Target, NrdI from Bacillota: MKIVYDSRTGLGKQFAQGLGYSCQSVDETLDTMCILVTRNVGLGKIPKTTKQFIKDYSHLIKGIVVNGNKRYGRFYCGAGKQIEAEYGLSVIRRIEGSGTPADALFVKEFIKKVAE

Starting nanobody (VHH): QLQLVESGGGLVQAGGSLRLSCTASGFVNVVGWFRQGPGKEREFVASINVISGSTYYADSVKGRFTISRDNAKNTLYLQMNSLKSEDTAVYYCATPARRAGSISSVEGYKYWGKGTRVTVSS

The site on NrdI centered on a helix carrying Glu84 to Tyr87 and the following loop, Gly88 to Ile92, with Phe110 nearby. At the start, the binder's Ser52, Ser54 and Tyr56 hydrogen-bonded to target Glu84, and binder residues 101 to 103 made backbone hydrogen bonds with target residues 85 to 88.

Numbering is sequential along each chain, not an antibody scheme, and all substitutions were in the binder. The baseline means the best design so far. All structures and binding outcomes here were computed, and none was measured.

## Design 1

Leucine in place of Asn49, threonine in place of Ile51 and leucine in place of Ile103 were strongly disfavored by the calculation. Asn49 had hydrogen-bonded to target Leu89 and Ser90, Ile51 had rested on target Ser90 and Phe110, and Ile103 on target Ala85. No reliable complex was predicted, leaving the cause open.

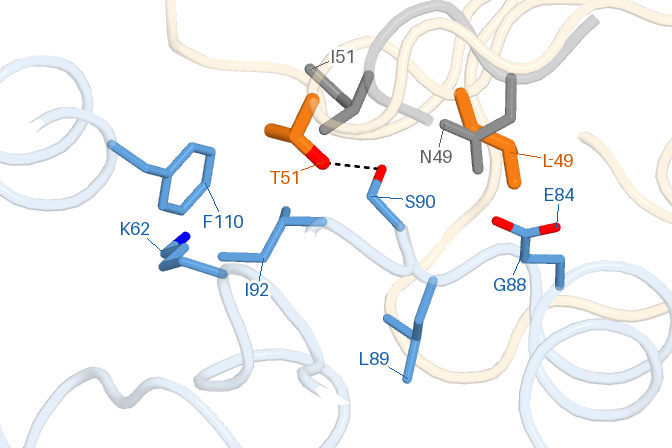
Leucine in place of Asn49 and threonine in place of Ile51 near target Ser90 and Phe110, with old side chains gray, new ones orange and target residues blue. These views use one predicted model apiece and draw its polar contacts as dashes; a bond that most other predictions lack is treated as absent in the text.

## Design 2

Leucine in place of Ile51, alone, was expected to reduce affinity sharply. The binder could not be placed with confidence. Since these residues are isomers, the fit against target Ser90 and Phe110 probably depended on shape as well as hydrophobicity.

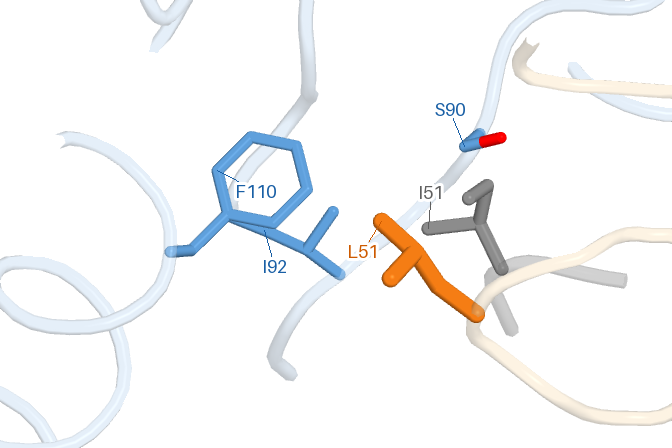
Leucine in place of Ile51 near target Ser90, Ile92 and Phe110.

## Design 3

Arginine in place of Ile51, serine in place of Ala100 and glutamate in place of Ile103 were heavily disfavored. The pose was uncertain, but polar groups may have been poor partners for target Phe110, Tyr87 and Ala85, which the nonpolar originals had touched.

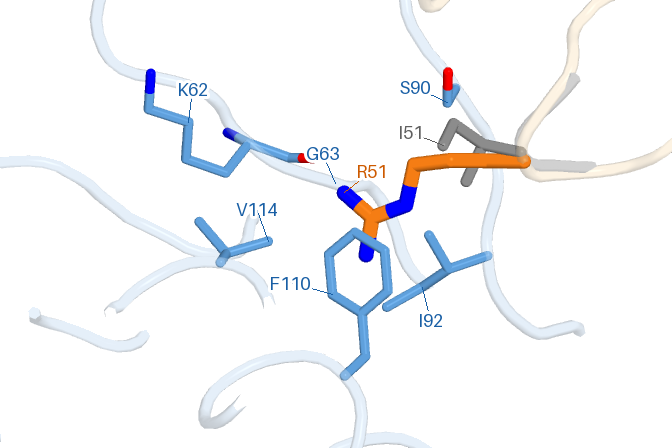
Arginine in place of Ile51, overlaid on the earlier pose, near target Ile92 and Phe110.

## Design 4

With aspartate in place of Asn29, leucine in place of Tyr56 and glycine in place of Arg99, expected affinity fell steeply. No dependable pose emerged. Asn29 and Arg99 had only grazed NrdI, so losing the hydrogen bond from Tyr56 to target Glu84 was one plausible cause.

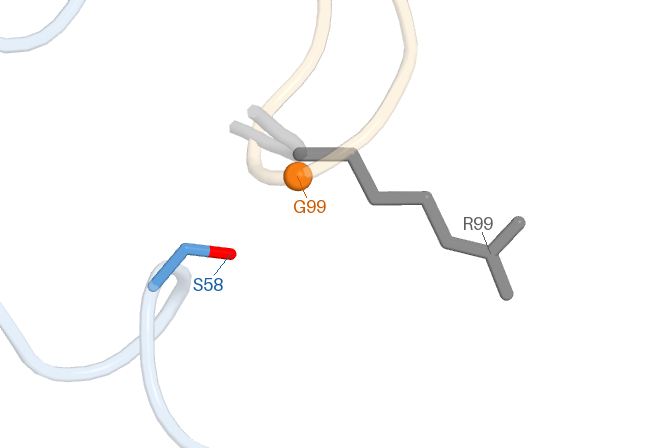
Glycine in place of Arg99, overlaid on the earlier pose, near target Ser58.

## Design 5

Valine in place of Ile103 was disfavored. Isoleucine had met target Ala85 through both a backbone hydrogen bond and packing. Valine, one carbon smaller, may have covered it less well, though the model was too uncertain to tell.

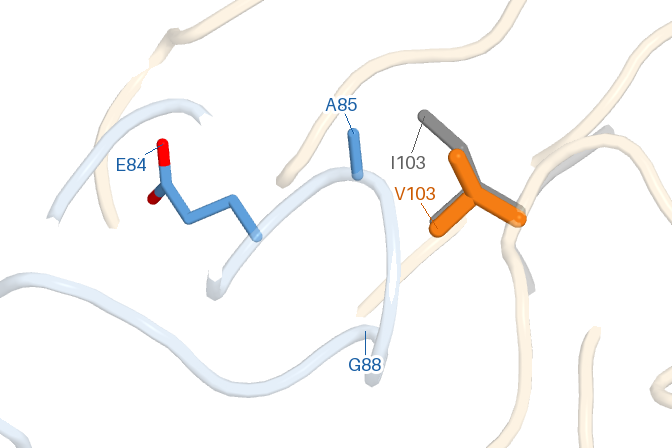
Valine in place of Ile103 near target Ala85.

## Design 6

Isoleucine in place of Asn29, asparagine in place of Ser102 and valine in place of Ile103 were expected to reduce affinity greatly. The latter two altered the segment bonded to the backbone of target Ala85 and Glu86, but no trustworthy pose was available to explain the loss.

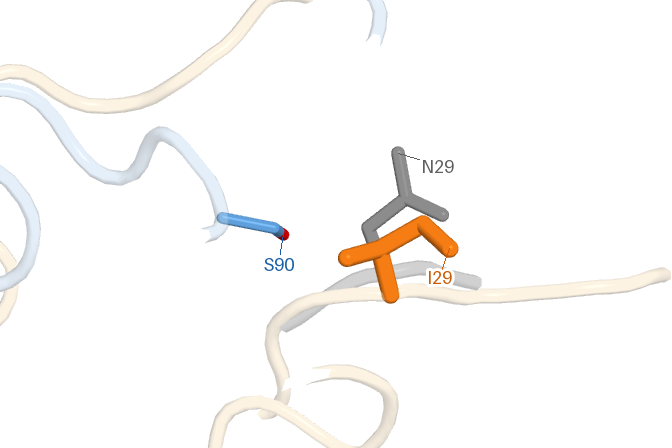
Isoleucine in place of Asn29, overlaid on the earlier pose, near target Ser90.

## Design 7

Phenylalanine in place of Asn49 was strongly favored and entered the baseline. The hydrogen bonds to target Leu89 and Ser90 gave way to a ring lying across target Glu84, Gly88, Leu89 and Ser90. Glycine leaves the backbone exposed, which probably suited a broad, flat side chain. Elsewhere, binder Tyr56 gained a hydrogen bond to the backbone of target Lys81, and binder Asn29 settled against target Ser90 as binder Ile51 left it.

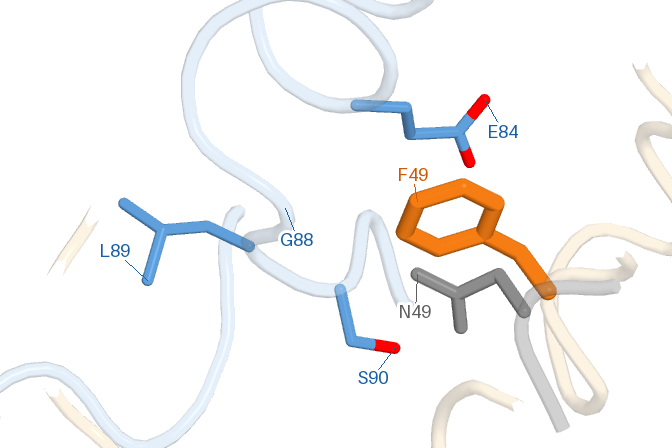
Phenylalanine in place of Asn49 near target Glu84, Gly88, Leu89 and Ser90.

## Design 8

Leucine in place of Asn29, asparagine in place of Arg98 and proline in place of Ser102 were expected to enhance affinity, and all were kept. Leu29 reached target Phe110 as well as Ser90. Arg98 had put a positive charge beside target Lys62, whereas neutral Asn98 hydrogen-bonded to that lysine and to the backbone of target His59. Added packing and relief of repulsion may have outweighed the backbone bond to target Glu86 lost with Pro102.

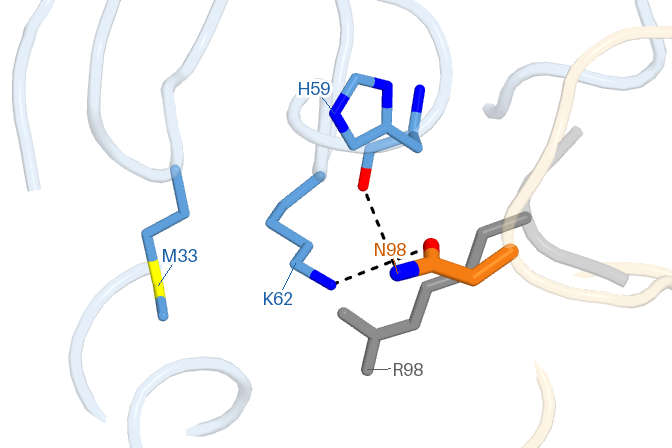
Asparagine in place of Arg98 near target His59 and Lys62.

## Design 9

Glutamine in place of Val30, methionine in place of Pro96 and lysine in place of Ala100 were favored by the calculation and carried forward. Met96 lay against target Gly88, where proline had made no lasting contact. Lys100 leaned on target Leu89, giving up alanine's contacts with target Ser58 and Tyr87, while Gln30 had no stable partner. Fuller coverage of the target loop may have helped, though no substitution was tested alone.

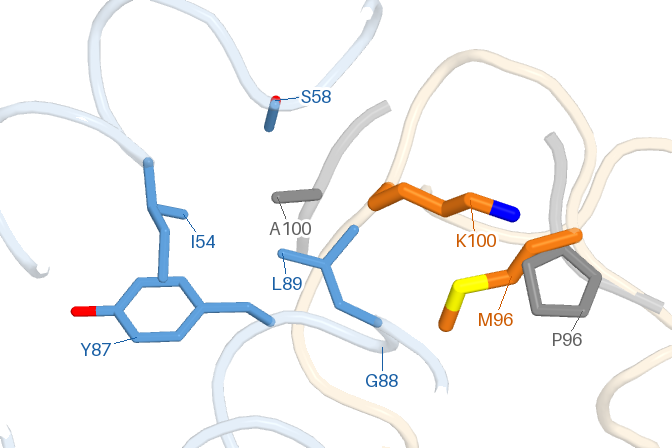
Lysine in place of Ala100 and methionine in place of Pro96 near target Tyr87, Gly88 and Leu89.

## Design 10

With asparagine back in place of Phe49, predicted affinity dropped sharply. Asn49 hydrogen-bonded to target Glu84 and the Val91 backbone, but the ring's packing was gone. So were the hydrogen bonds from binder Ser52 and Ser54 to target Glu84 and from binder Tyr56 to target Lys81, suggesting that the ring also helped seat its neighbors.

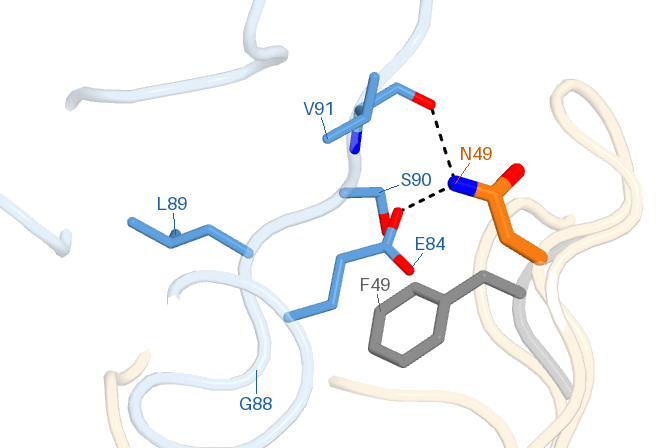
Asparagine in place of Phe49 near target Glu84, Ser90 and Val91.

## Design 11

Alanine in place of Phe49, tryptophan in place of Ser52 and tyrosine in place of Asn98 were strongly disfavored. The complex could not be modelled reliably. Losing the ring over target Gly88 or the serine hydroxyl at target Glu84 could have contributed.

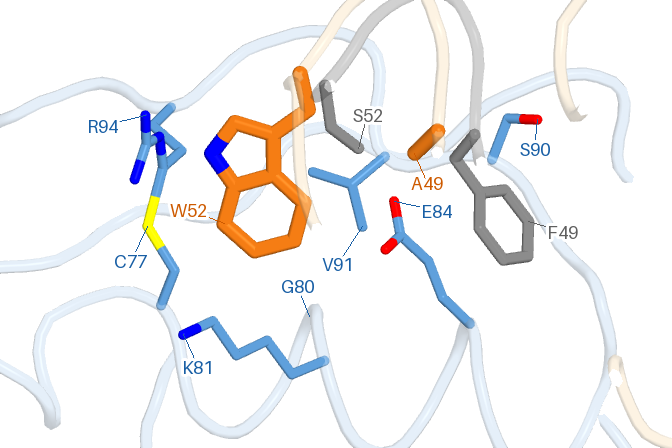
Tryptophan in place of Ser52 and alanine in place of Phe49 near target Lys81, Glu84 and Ser90.

## Design 12

Lysine in place of Leu29, serine in place of Pro102 and valine in place of Ile103 were expected to reduce affinity greatly. Lys29 still touched target Ser90 and Phe110 and added a hydrogen bond to the target Lys62 backbone. Ser102 regained its backbone bond to target Glu86, and Val103 kept both contacts with target Ala85. These contacts did not explain the loss, although valine had already been disfavored alone.

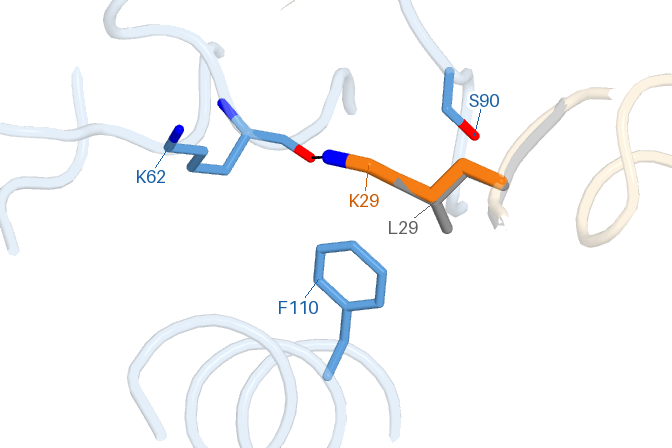
Lysine in place of Leu29 near target Lys62, Ser90 and Phe110.

## Design 13

For tyrosine in place of Ile51, arginine in place of Tyr56 and serine in place of Asn98, the calculation was very unfavorable. Tyr51 touched target Ile92, Phe106 and Phe110 as isoleucine had, and position 98 only brushed NrdI before and after. Arg56 lost tyrosine's hydrogen bonds to target Lys81 and Glu84 along with its packing, which was a plausible cause.

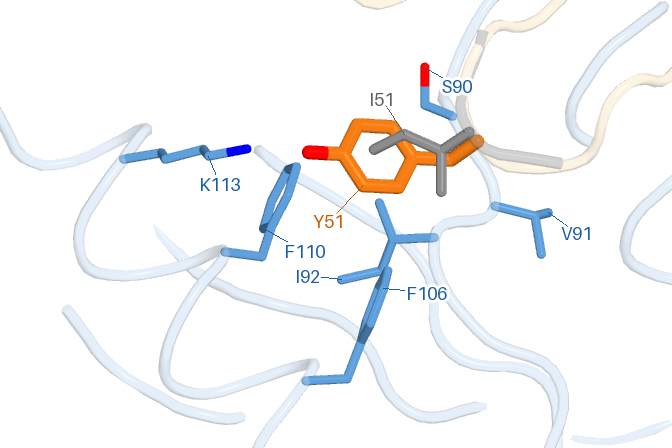
Tyrosine in place of Ile51 near target Ile92, Phe106 and Phe110.

## Design 14

Glutamate in place of Phe27, lysine in place of Tyr56 and aspartate in place of Asn98 were heavily disfavored. Asp98 formed a salt bridge with target Lys62, but Glu27 hardly reached target Lys113, where the ring had rested, and Lys56 held none of tyrosine's contacts. One ion pair apparently could not offset these losses.

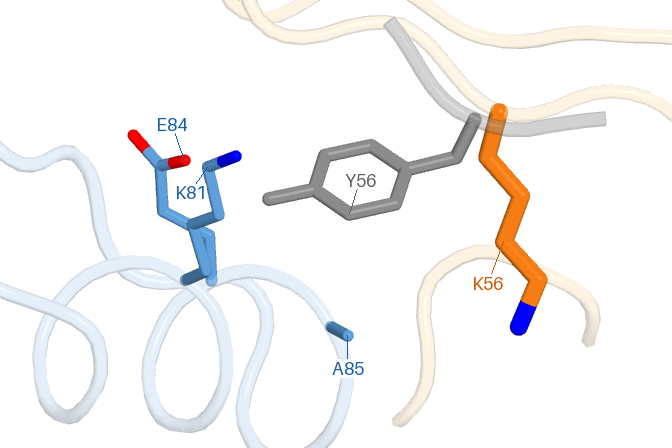
Lysine in place of Tyr56 near target Lys81, Glu84 and Ala85.

## Design 15

Tyrosine in place of Leu29, serine in place of Met96 and leucine in place of Asn98 were expected to reduce affinity. Tyr29 stayed on target Phe110 but left Ser90, Ser96 fell short of target Gly88, and Leu98 remained peripheral. Thinner coverage of the target loop may have been responsible.

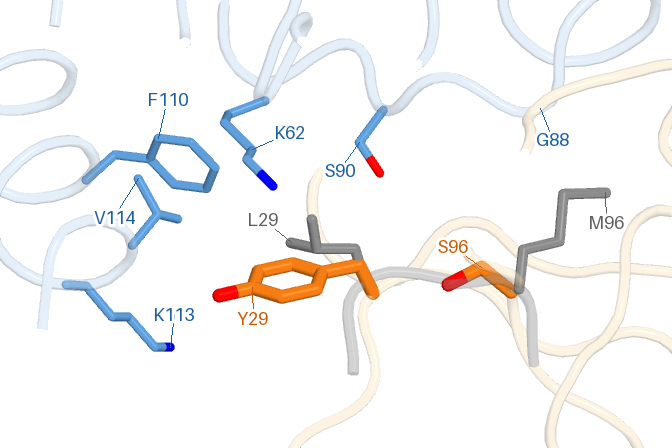
Tyrosine in place of Leu29 and serine in place of Met96 near target Gly88, Ser90 and Phe110.

## Design 16

With glutamate in place of Phe27, phenylalanine in place of Ile51 and serine in place of Ile103, expected affinity fell far below the baseline. Glu27 exchanged packing on target Lys113 for a salt bridge, and Phe51 kept isoleucine's partners. Ser103 retained the backbone bond to target Ala85 without the packing. That loss, or a poorer fit at position 51, may have mattered.

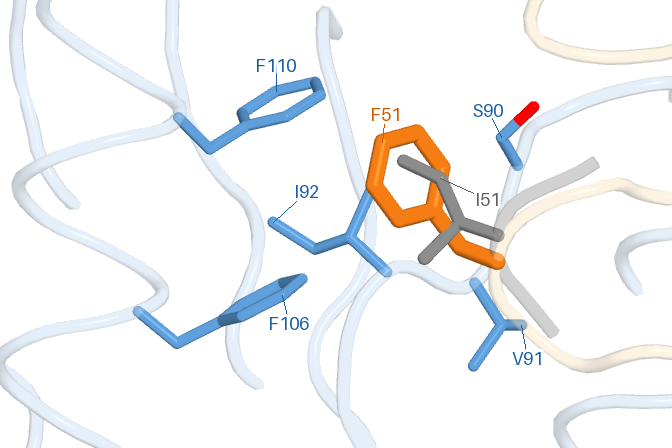
Phenylalanine in place of Ile51 near target Ile92, Phe106 and Phe110.

## Design 17

Tyrosine in place of Phe49, tryptophan in place of Asn98 and isoleucine in place of Pro102 were strongly disfavored by the calculation. There may have been no room for a hydroxyl where Phe49 met the target loop, but with three substitutions and an unreliable pose, the cause stayed unresolved.

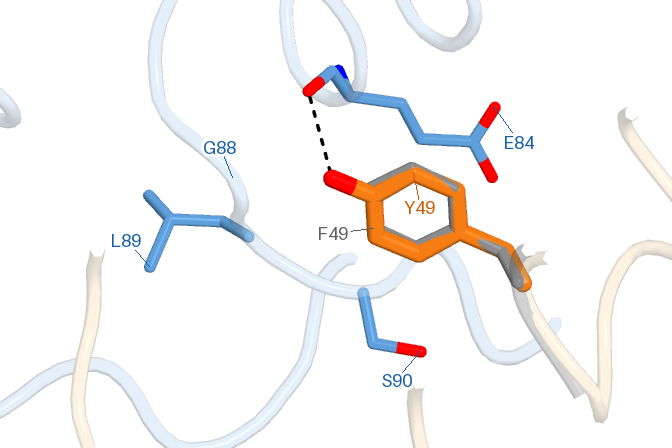
Tyrosine in place of Phe49 near target Glu84, Gly88, Leu89 and Ser90.

## What the predictions favored

Design 9 was the best overall, with a confidently modelled interface and far higher predicted affinity than the start. It carried Leu29, Gln30, Phe49, Met96, Asn98, Lys100 and Pro102.

Final sequence: QLQLVESGGGLVQAGGSLRLSCTASGFVLQVGWFRQGPGKEREFVASIFVISGSTYYADSVKGRFTISRDNAKNTLYLQMNSLKSEDTAVYYCATMANRKGPISSVEGYKYWGKGTRVTVSS

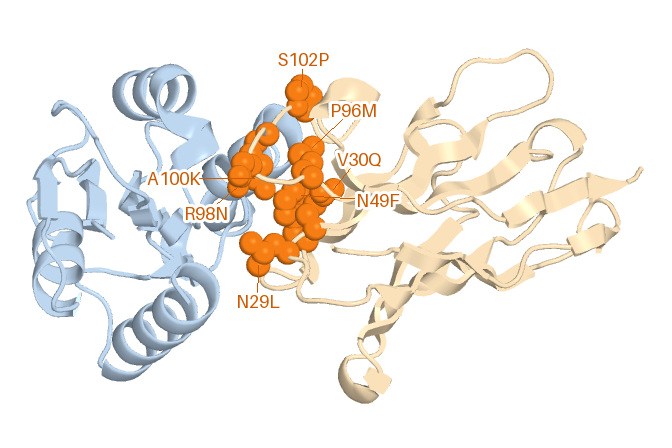
The final complex, with the target pale blue, the binder pale orange and side chains that differ from the start as orange spheres.

The predictions most clearly favored phenylalanine at binder position 49, covering target Glu84 and Gly88 to Ser90. Around it they favored nonpolar binder side chains: Leu29 and Ile51 on the patch around target Phe110, Met96 on target Gly88, Ile103 on target Ala85 and Phe27 along target Lys113. Binder Ser52, Ser54 and Tyr56 supplied hydroxyls to target Glu84, while binder Gly101 and Ile103 paired with the target backbone.

The calculation argued against even conservative substitutions at binder Ile51 and Ile103, and against giving up Phe49. Less certainly, since these were only tested in combination, it argued against replacing binder Tyr56 or keeping a positive charge at binder position 98 beside target Lys62.